Target, a coil-containing protein from an unclassified member of the Zobellviridae (possibly a single domain): MATSKITMAHAQGISGYDANGVRFGVFHGQIVDLKKTPSGCNIILETGEKISMDMCFNRLGKILKDTRGQ

Starting antibody Fv: VH: EVQLVESGGGLVQPGGSLRLSCSASGFTFSKYEMHWVRQVPGKGLVWISFTNNKQTDTAYADSVRGRFIISRDNAKNTLYLEMNNLRGEDTAVYYCARIGRTSGDWGQGTLVTVSS VL: DIQLTQSPDSLAVSLGERATINCKSSQSLYLEWLGRNRLNWYQQRPGQPPRLLIHWASTRASGVPDRFSGSGFGTDFTLTITSLQAEDVAIYYCQQDDDGIITFGQGTKLEIK

Predicted starting complex, target first:
């Protein structure tokens, strides 16, 4: 059972694994929204692509807020 | 340079059908969600539809839902709008657009006139 | 549904002077986790497609002169055009997107007095 996680979070961006266990890495500039879903949240990219996370919305939102502010 | 070129507009009678095409170049079309927006001459911009990059998520404005069908062919870098059961209020310039939070690329538009 | 209401519907301003256009959203457009307001401004000159002027409420798009500026927070936003020039005659729209669903304001027509 895949569990999403953020493995690196810093001023340029974040990386980790999505809800399907697929590795991802994105710059903060690519991220344009975070949307709550029944199973967690989606990271929304400028292209309209979504990274599905089974991680708590408030937890991921705090990671984005804290690392984007660095 | 991003280029979007619409075609397929013209004169059509009420109740008729028309298919619009939008040829895209200058970016990786298959990565981006795409939109149709229309504008009645002399009036404002009205969003009508989008489709995501893989055509697994689509949405329509209420005024066109059930009558218009957005689709795309990523191999041909082409966005489509199938318009059915056309009405006078569908008369407008139709724009193909790549719209995001930080991007806004538009074609020149194609005129659709629905008249008896 | 998010509604955007612009004011005024039209205005006439002398060359070289300042124009101010307001946009009010029915819901907050502030994204706390990103520290940004998801509100854009477009210019549409007669006979042309829309041109993106401002994104994230206050960031000028590439190639846009610095006489165009955007400001605001949450539900209230302003486009300011200083040193007005003849080529600024256009209709201006505010715009937001939410899950691919896009809303435009009704437009503000700017003319030279």
């Amino acid at each position: 059972m895949a569990t999403s996680k953020i493995t690196m979070a810093h001023a340029q961006g974040i990386s980790g694994y999505d809800a399907n266990g697929v590795r991802f890495g994105v710059f903060h500039g690519q991220i344009v929204d975070l949307k709550k879903t029944p199973s967690g949240c989606n990271i929304i990219l400028e292209t309209g692509e979504k990274i599905s996370m089974d991680m708590c919305f408030n937890r991921l939102g705090k990671i984005l807020k804290d690392t984007r502010g660095q | 340079e991003v280029q979007l070129v619409e075609s397929g507009g013209g004169l059509v009678q009420p109740g008729g059908s028309l298919r619009l095409s939008c040829s895209a170049s200058g970016f990786t079309f298959s990565k981006y969600e795409m939109h149709w927006v229309r504008q009645v001459p002399g009036k404002g911009l009205v969003w009508i539809s989008f489709t995501n990059n893989k055509q697994t998520d689509t949405a329509y404005a209420d005024s066109v839902r059930g009558r218009f069908i957005i689709s795309r062919d990523n191999a041909k870098n082409t966005l489509y709008l199938e318009m059915n059961n056309l009405r006078g209020e569908d008369t407008a310039v139709y724009y193909c657009a790549r719209i995001g939070r930080t991007s806004g690329d538009w074609g020149q538009g194609t005129l659709v006139t629905v008249s008896s | 549904d998010i509604q955007l209401t612009q004011s005024p519907d039209s205005l006439a301003v002398s060359l070289g002077e300042r124009a101010t256009i307001n946009c009010k959203s029915s819901q907050s457009l502030y994204l706390e986790w990103l520290g940004r307001n998801r509100l854009n401004w477009y210019q549409q000159r007669p006979g042309q497609p829309p041109r993106l002027l401002i994104h994230w409420a206050s960031t000028r798009a590439s190639g846009v002169p610095d006489r165009f500026s955007g400001s605001g927070f949450g539900t209230d936003f302003t486009l300011t055009i200083t040193s007005l020039q003849a080529e600024d005659v256009a209709i201006y729209y505010c715009q937001q997107d939410d899950d691919g669903i896009i809303t435009f304001g009704q437009g503000t027509k700017l003319e030279i007095k």

The site comprised target strand residues V32–K35 and G48–K50, loop residues I31, E46 and T47, and helical residues F57, G61, L64, K65 and R68. Binder residues are prefixed VH or VL and numbered sequentially along each chain; unprefixed residues belong to the target. All structures and effects on binding described here were computed, not measured.

Step 1 introduced VH R101F + VL D98Y. The arginine had packed against V32 and D33, hydrogen-bonded to the V32 backbone and formed a salt bridge with D33, while the aspartate had paired with K35. The modelled interface deteriorated sharply. No reliable pose emerged, plausibly because neither aromatic replacement could maintain a salt bridge.

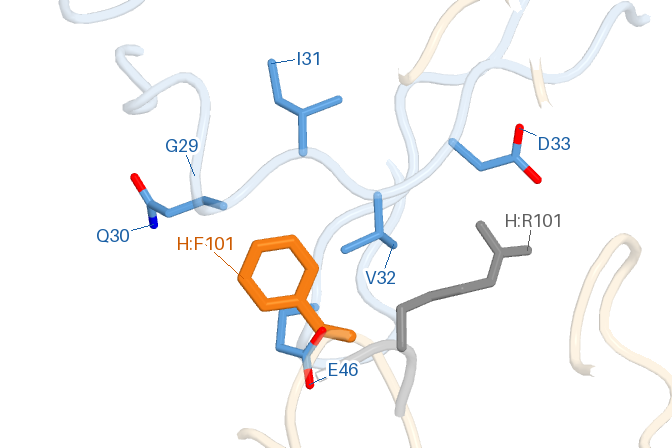
VH R101F near target V32, D33 and E46, with the variant laid onto the earlier pose (old side chain gray, new orange, target blue). Each close-up shows one of several predicted models, with close polar atoms joined by dashes; the text counts only contacts that most of the models share.

Step 2, VH G100K + VL L31R, replaced a glycine that grazed E46 and a leucine resting on D33. The calculation strongly disfavored the pair. The complex could not be placed with confidence; despite the acidic neighbors, the long cationic side chains may have lacked room.

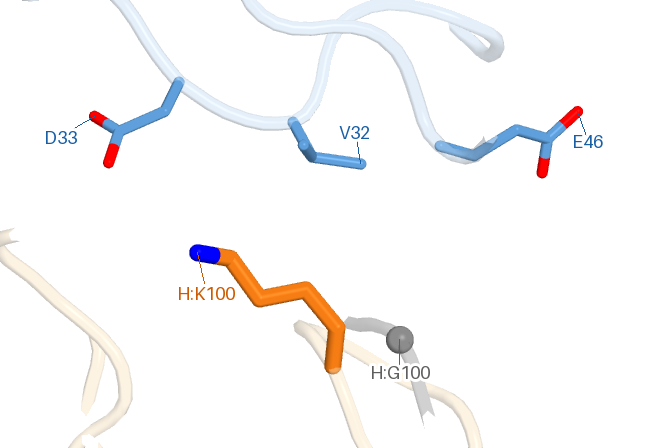
VH G100K with target V32, D33 and E46.

In step 3, VH E33A + VH D57E altered a glutamate that lay against G48, with a main-chain hydrogen bond to T47, and an aspartate paired with K50. The modelled interface improved, and this variant became the current lead. VH A33 kept the main-chain bond, and VH E57 added packing against K50 to the salt bridge. Longer reach toward the lysine, or removal of a negative charge near E46 and E49, could explain the gain.

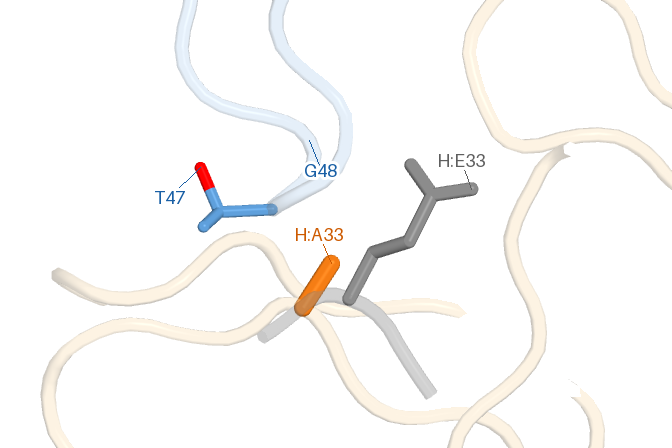
VH E33A beside target T47 and G48.

Step 4 combined VH Y32H + VL D98Y. The tyrosine had packed on T47, and the aspartate had bridged to K35 while lying near the like-charged D33. The pair was expected to hurt greatly. No dependable pose was found, suggesting that any relief of repulsion did not offset the lost salt bridge or the smaller ring at T47.

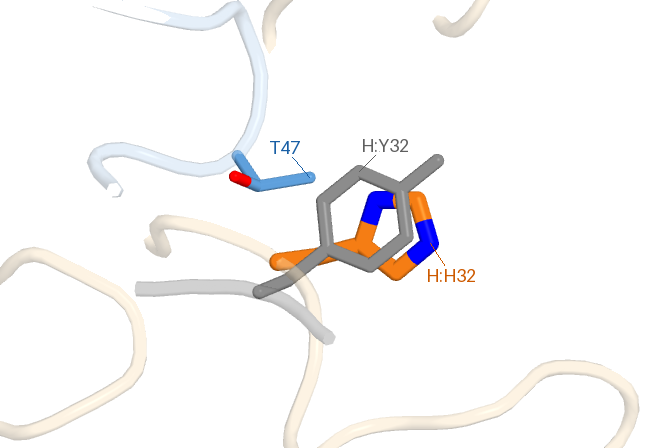
VH Y32H next to target T47.

Step 5, VH Y32P + VH N53D, changed the same tyrosine and an asparagine that packed against and hydrogen-bonded to E49. This was disfavored by the calculation. The proline hardly reached T47, and the aspartate had no stable contact, probably being repelled by E49. VH K31 gained a salt bridge to E49, but the VH A33–T47 bond and VH E57–K50 bridge disappeared.

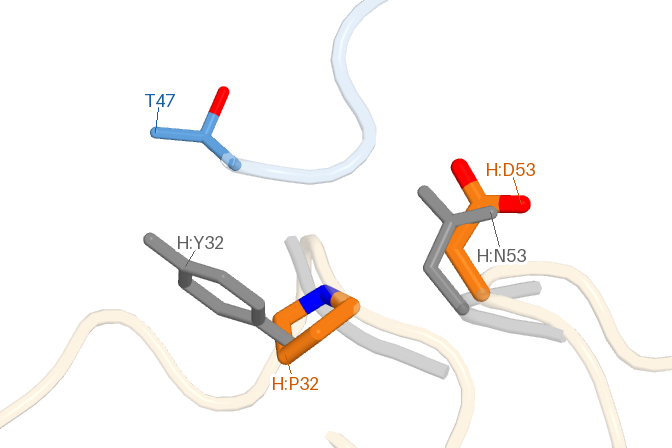
VH Y32P + VH N53D with target T47, the old binder laid onto the new pose.

VH Y32D + VL L31Y, in step 6, replaced side chains that packed on T47 and D33, respectively. A large deterioration of the modelled interface followed. The pose was uncertain, perhaps because aspartate brought charge to an acidic region or because tyrosine was too bulky beside D33.

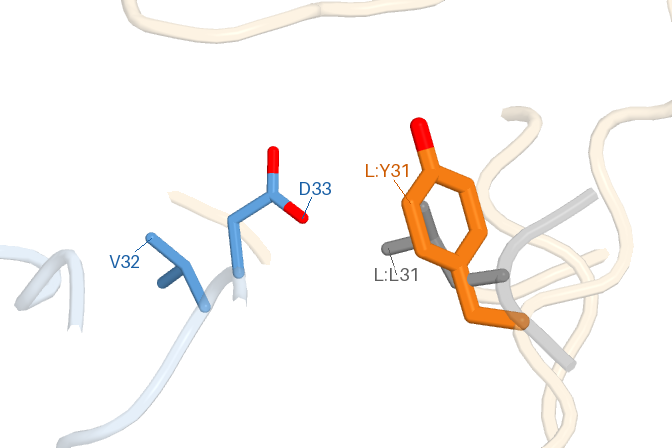
VL L31Y near target V32 and D33.

Step 7 made VH A33F + VH T102R. The alanine had bonded to the T47 backbone, and the threonine to E46 through both main chain and side chain. The calculation weighed heavily against the variant. Its pose shifted: phenylalanine kept the T47 bond and packed on G48, whereas arginine merely packed against E46 and bonded instead to the G29 backbone. Losing the threonine's hydrogen bonds was a likely cost.

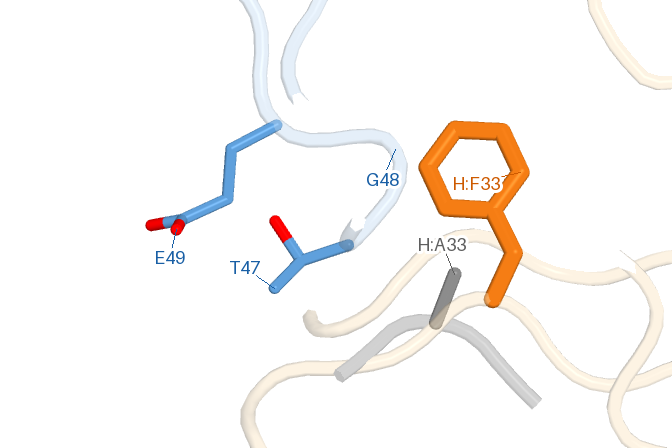
VH A33F with target T47, G48 and E49.

Step 8, VH Y32F + VL D98L, removed the hydroxyl from the ring on T47 and the charge facing K35. These mutations were expected to hurt severely. No trustworthy pose remained. Since phenylalanine preserved the ring, the missing salt bridge seemed the likelier cause.

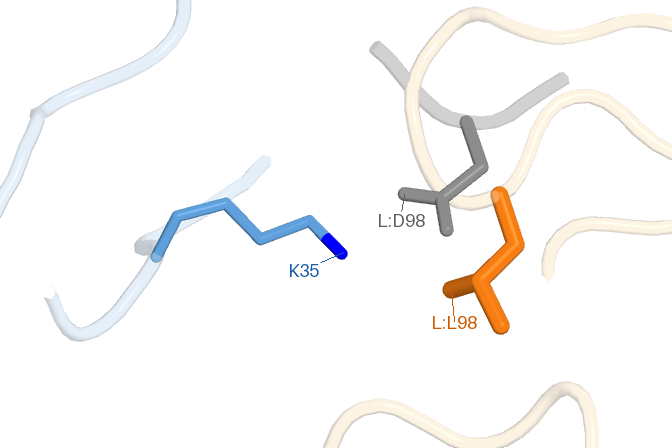
VL D98L and target K35, with the variant laid onto the earlier pose.

In step 9, VL L34Y + VL D98E enlarged a leucine lying against R68 and lengthened the acidic partner of K35. The modelled interface deteriorated markedly. Docking was unresolved even with the charge retained, so either the aspartate's length mattered or the tyrosine fitted poorly.

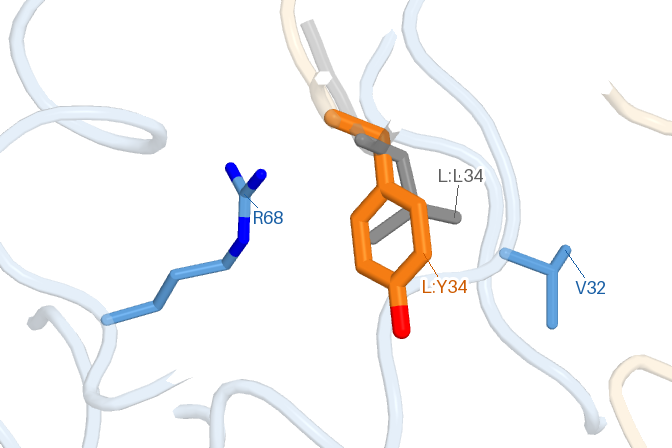
VL L34Y near target V32 and R68.

Step 10 brought VH A33L + VL W33Q. The alanine had bonded to the T47 backbone, and the tryptophan had covered I31, D33, L34 and L64. The calculation favored this variant, which became the current lead. Leucine retained the T47 bond, and glutamine packed against L34, F57 and G61. VL D99 gained a bridge to K35, albeit near D33, while VH T102 and VH S103 lost some bonding to E46. The slimmer glutamine may have fitted better against the helix, though these mixed changes gave no clear explanation.

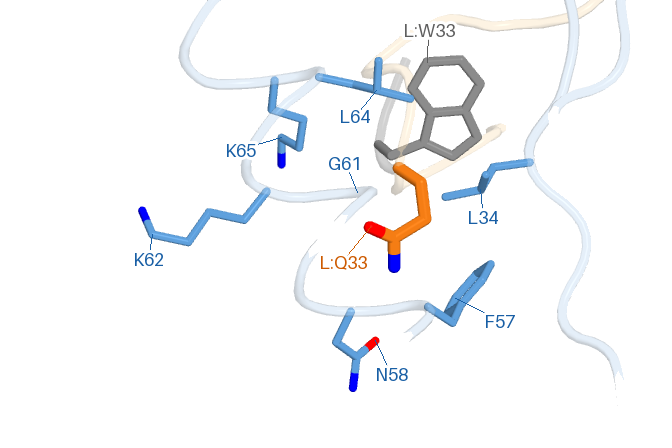
VL W33Q among target L34, F57, G61, L64 and K65.

Step 11, VH K31G + VL E32T, changed a lysine only loosely touching T47 and E49 and a glutamate then only brushing K65. The pair was strongly disfavored by the calculation. Glycine still skimmed T47, threonine's backbone bonded to K65, and VL Q33 bonded to N58. These contacts did not explain the result; loss of longer-range attraction to E49 and K65 might.

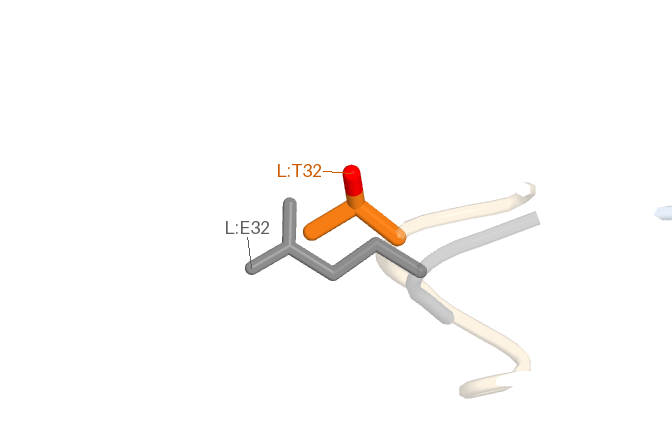
VL E32T, with no target residue close enough to be drawn.

Step 12 introduced VL L31I + VL I102V, at a leucine packed on D33 and an isoleucine without persistent target contact. The pair was expected to help and was carried into the current lead. VL I31 still packed on D33, and VL V102 remained out of contact. VH T102 and VH S103 recovered their bonds to E46, although VL Q33 left target L34. Either mutation may have subtly reseated the loops.

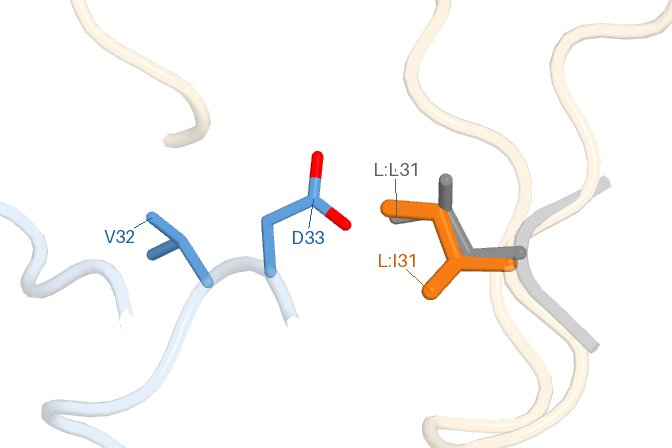
VL L31I beside target V32 and D33.

In step 13, VH L33E + VH E57D restored the starting residues in place of a leucine contacting T47 and G48 and a glutamate bridging to K50. The modelled interface deteriorated. VH E33 kept the leucine's contacts, but VH D57 scarcely reached K50. As in step 3, the longer acid appeared to suit K50, though the charge at VH 33 may also have contributed.

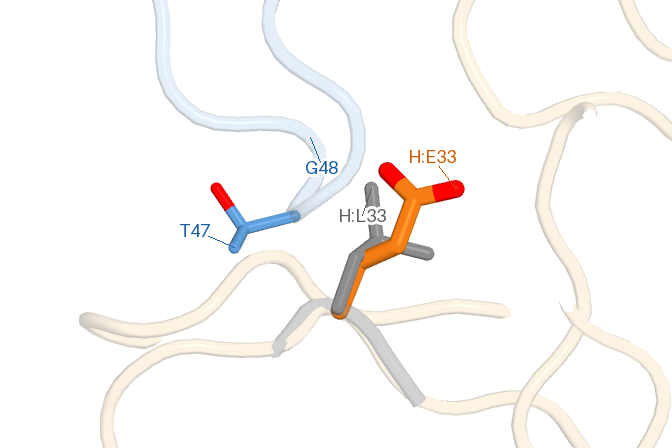
VH L33E with target T47 and G48.

Step 14, VL I31V + VL L34I, varied an isoleucine on D33 and a leucine that packed on I31 and V32 and bonded to R68 through its backbone. The modelled interface was essentially unchanged in quality, and the current lead was retained. Both replacements preserved those contacts, and VL Q33 regained target L34, suggesting tolerance for similar aliphatic side chains.

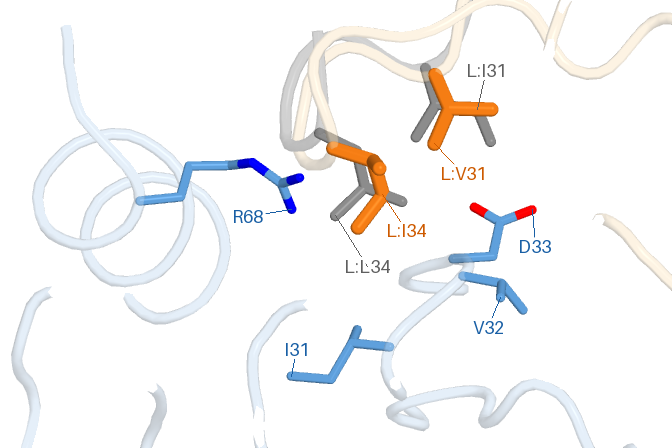
VL I31V + VL L34I with target I31, V32, D33 and R68.

Step 15 combined VH Y32S + VL D99N, replacing the ring on T47 and an aspartate by then only marginally touching K35. The calculation disfavored it. Serine made little contact with T47, asparagine stayed peripheral, and VH S103 lost its backbone bond to E46. Reduced packing on T47 was a plausible cause.

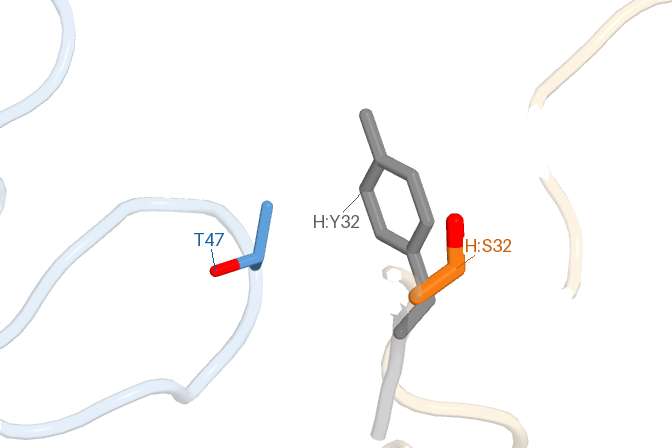
VH Y32S next to target T47.

Step 16, VH S103P + VL D98Y, replaced a serine bonded to E46 through backbone and side chain, along with the aspartate paired with K35. This was expected to hurt substantially. No credible pose was obtained, consistent with proline lacking both an amide hydrogen and a hydroxyl, and tyrosine lacking the charge.

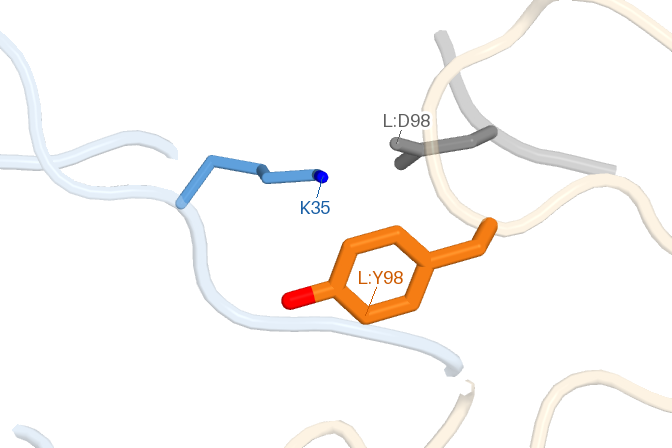
VL D98Y and target K35, with the variant laid onto the earlier pose.

The best design came from step 12 and carried VH E33L + VH D57E + VL L31I + VL W33Q + VL I102V. Its interface was confidently modelled and was predicted to be far better than the starting one.

Final sequence: VH: EVQLVESGGGLVQPGGSLRLSCSASGFTFSKYLMHWVRQVPGKGLVWISFTNNKQTETAYADSVRGRFIISRDNAKNTLYLEMNNLRGEDTAVYYCARIGRTSGDWGQGTLVTVSS VL: DIQLTQSPDSLAVSLGERATINCKSSQSLYIEQLGRNRLNWYQQRPGQPPRLLIHWASTRASGVPDRFSGSGFGTDFTLTITSLQAEDVAIYYCQQDDDGIVTFGQGTKLEIK

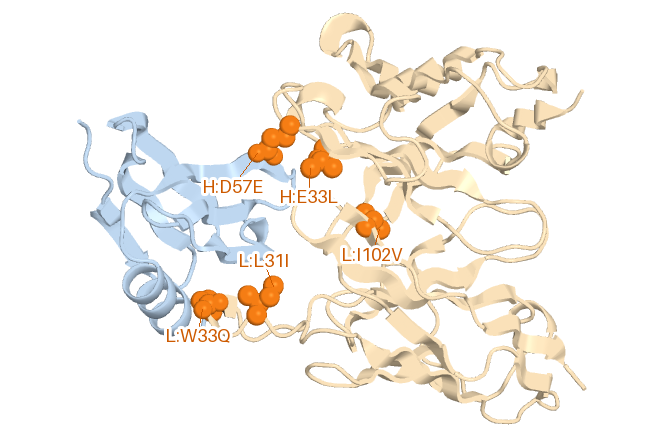
The final complex, target pale blue and binder pale orange, with side chains differing from the start as orange spheres.

Because mutations came in pairs, preferences at single positions remained inferences. The predictions favored an interface built around VH R101 against V32 and D33, small hydroxyl-bearing VH T102 and VH S103 bonded to E46, and tyrosine at VH 32 on T47. They favored acids facing the target's lysines: glutamate at VH 57 for K50, glutamate at VL 32 for K65, and aspartate at VL 98 for K35. Packing was best served by leucine at VH 33, whose backbone held T47, branched aliphatic residues at VL 31 and VL 34, glutamine at VL 33 against G61, and tryptophan at VL 56 on V32.

The calculations argued against replacing VL D98 or VH Y32, since every variant that did so fared worse. They also disfavored variants that removed the donors to E46, placed an acid beside E49, or put bulky residues at VL 31 or VL 34.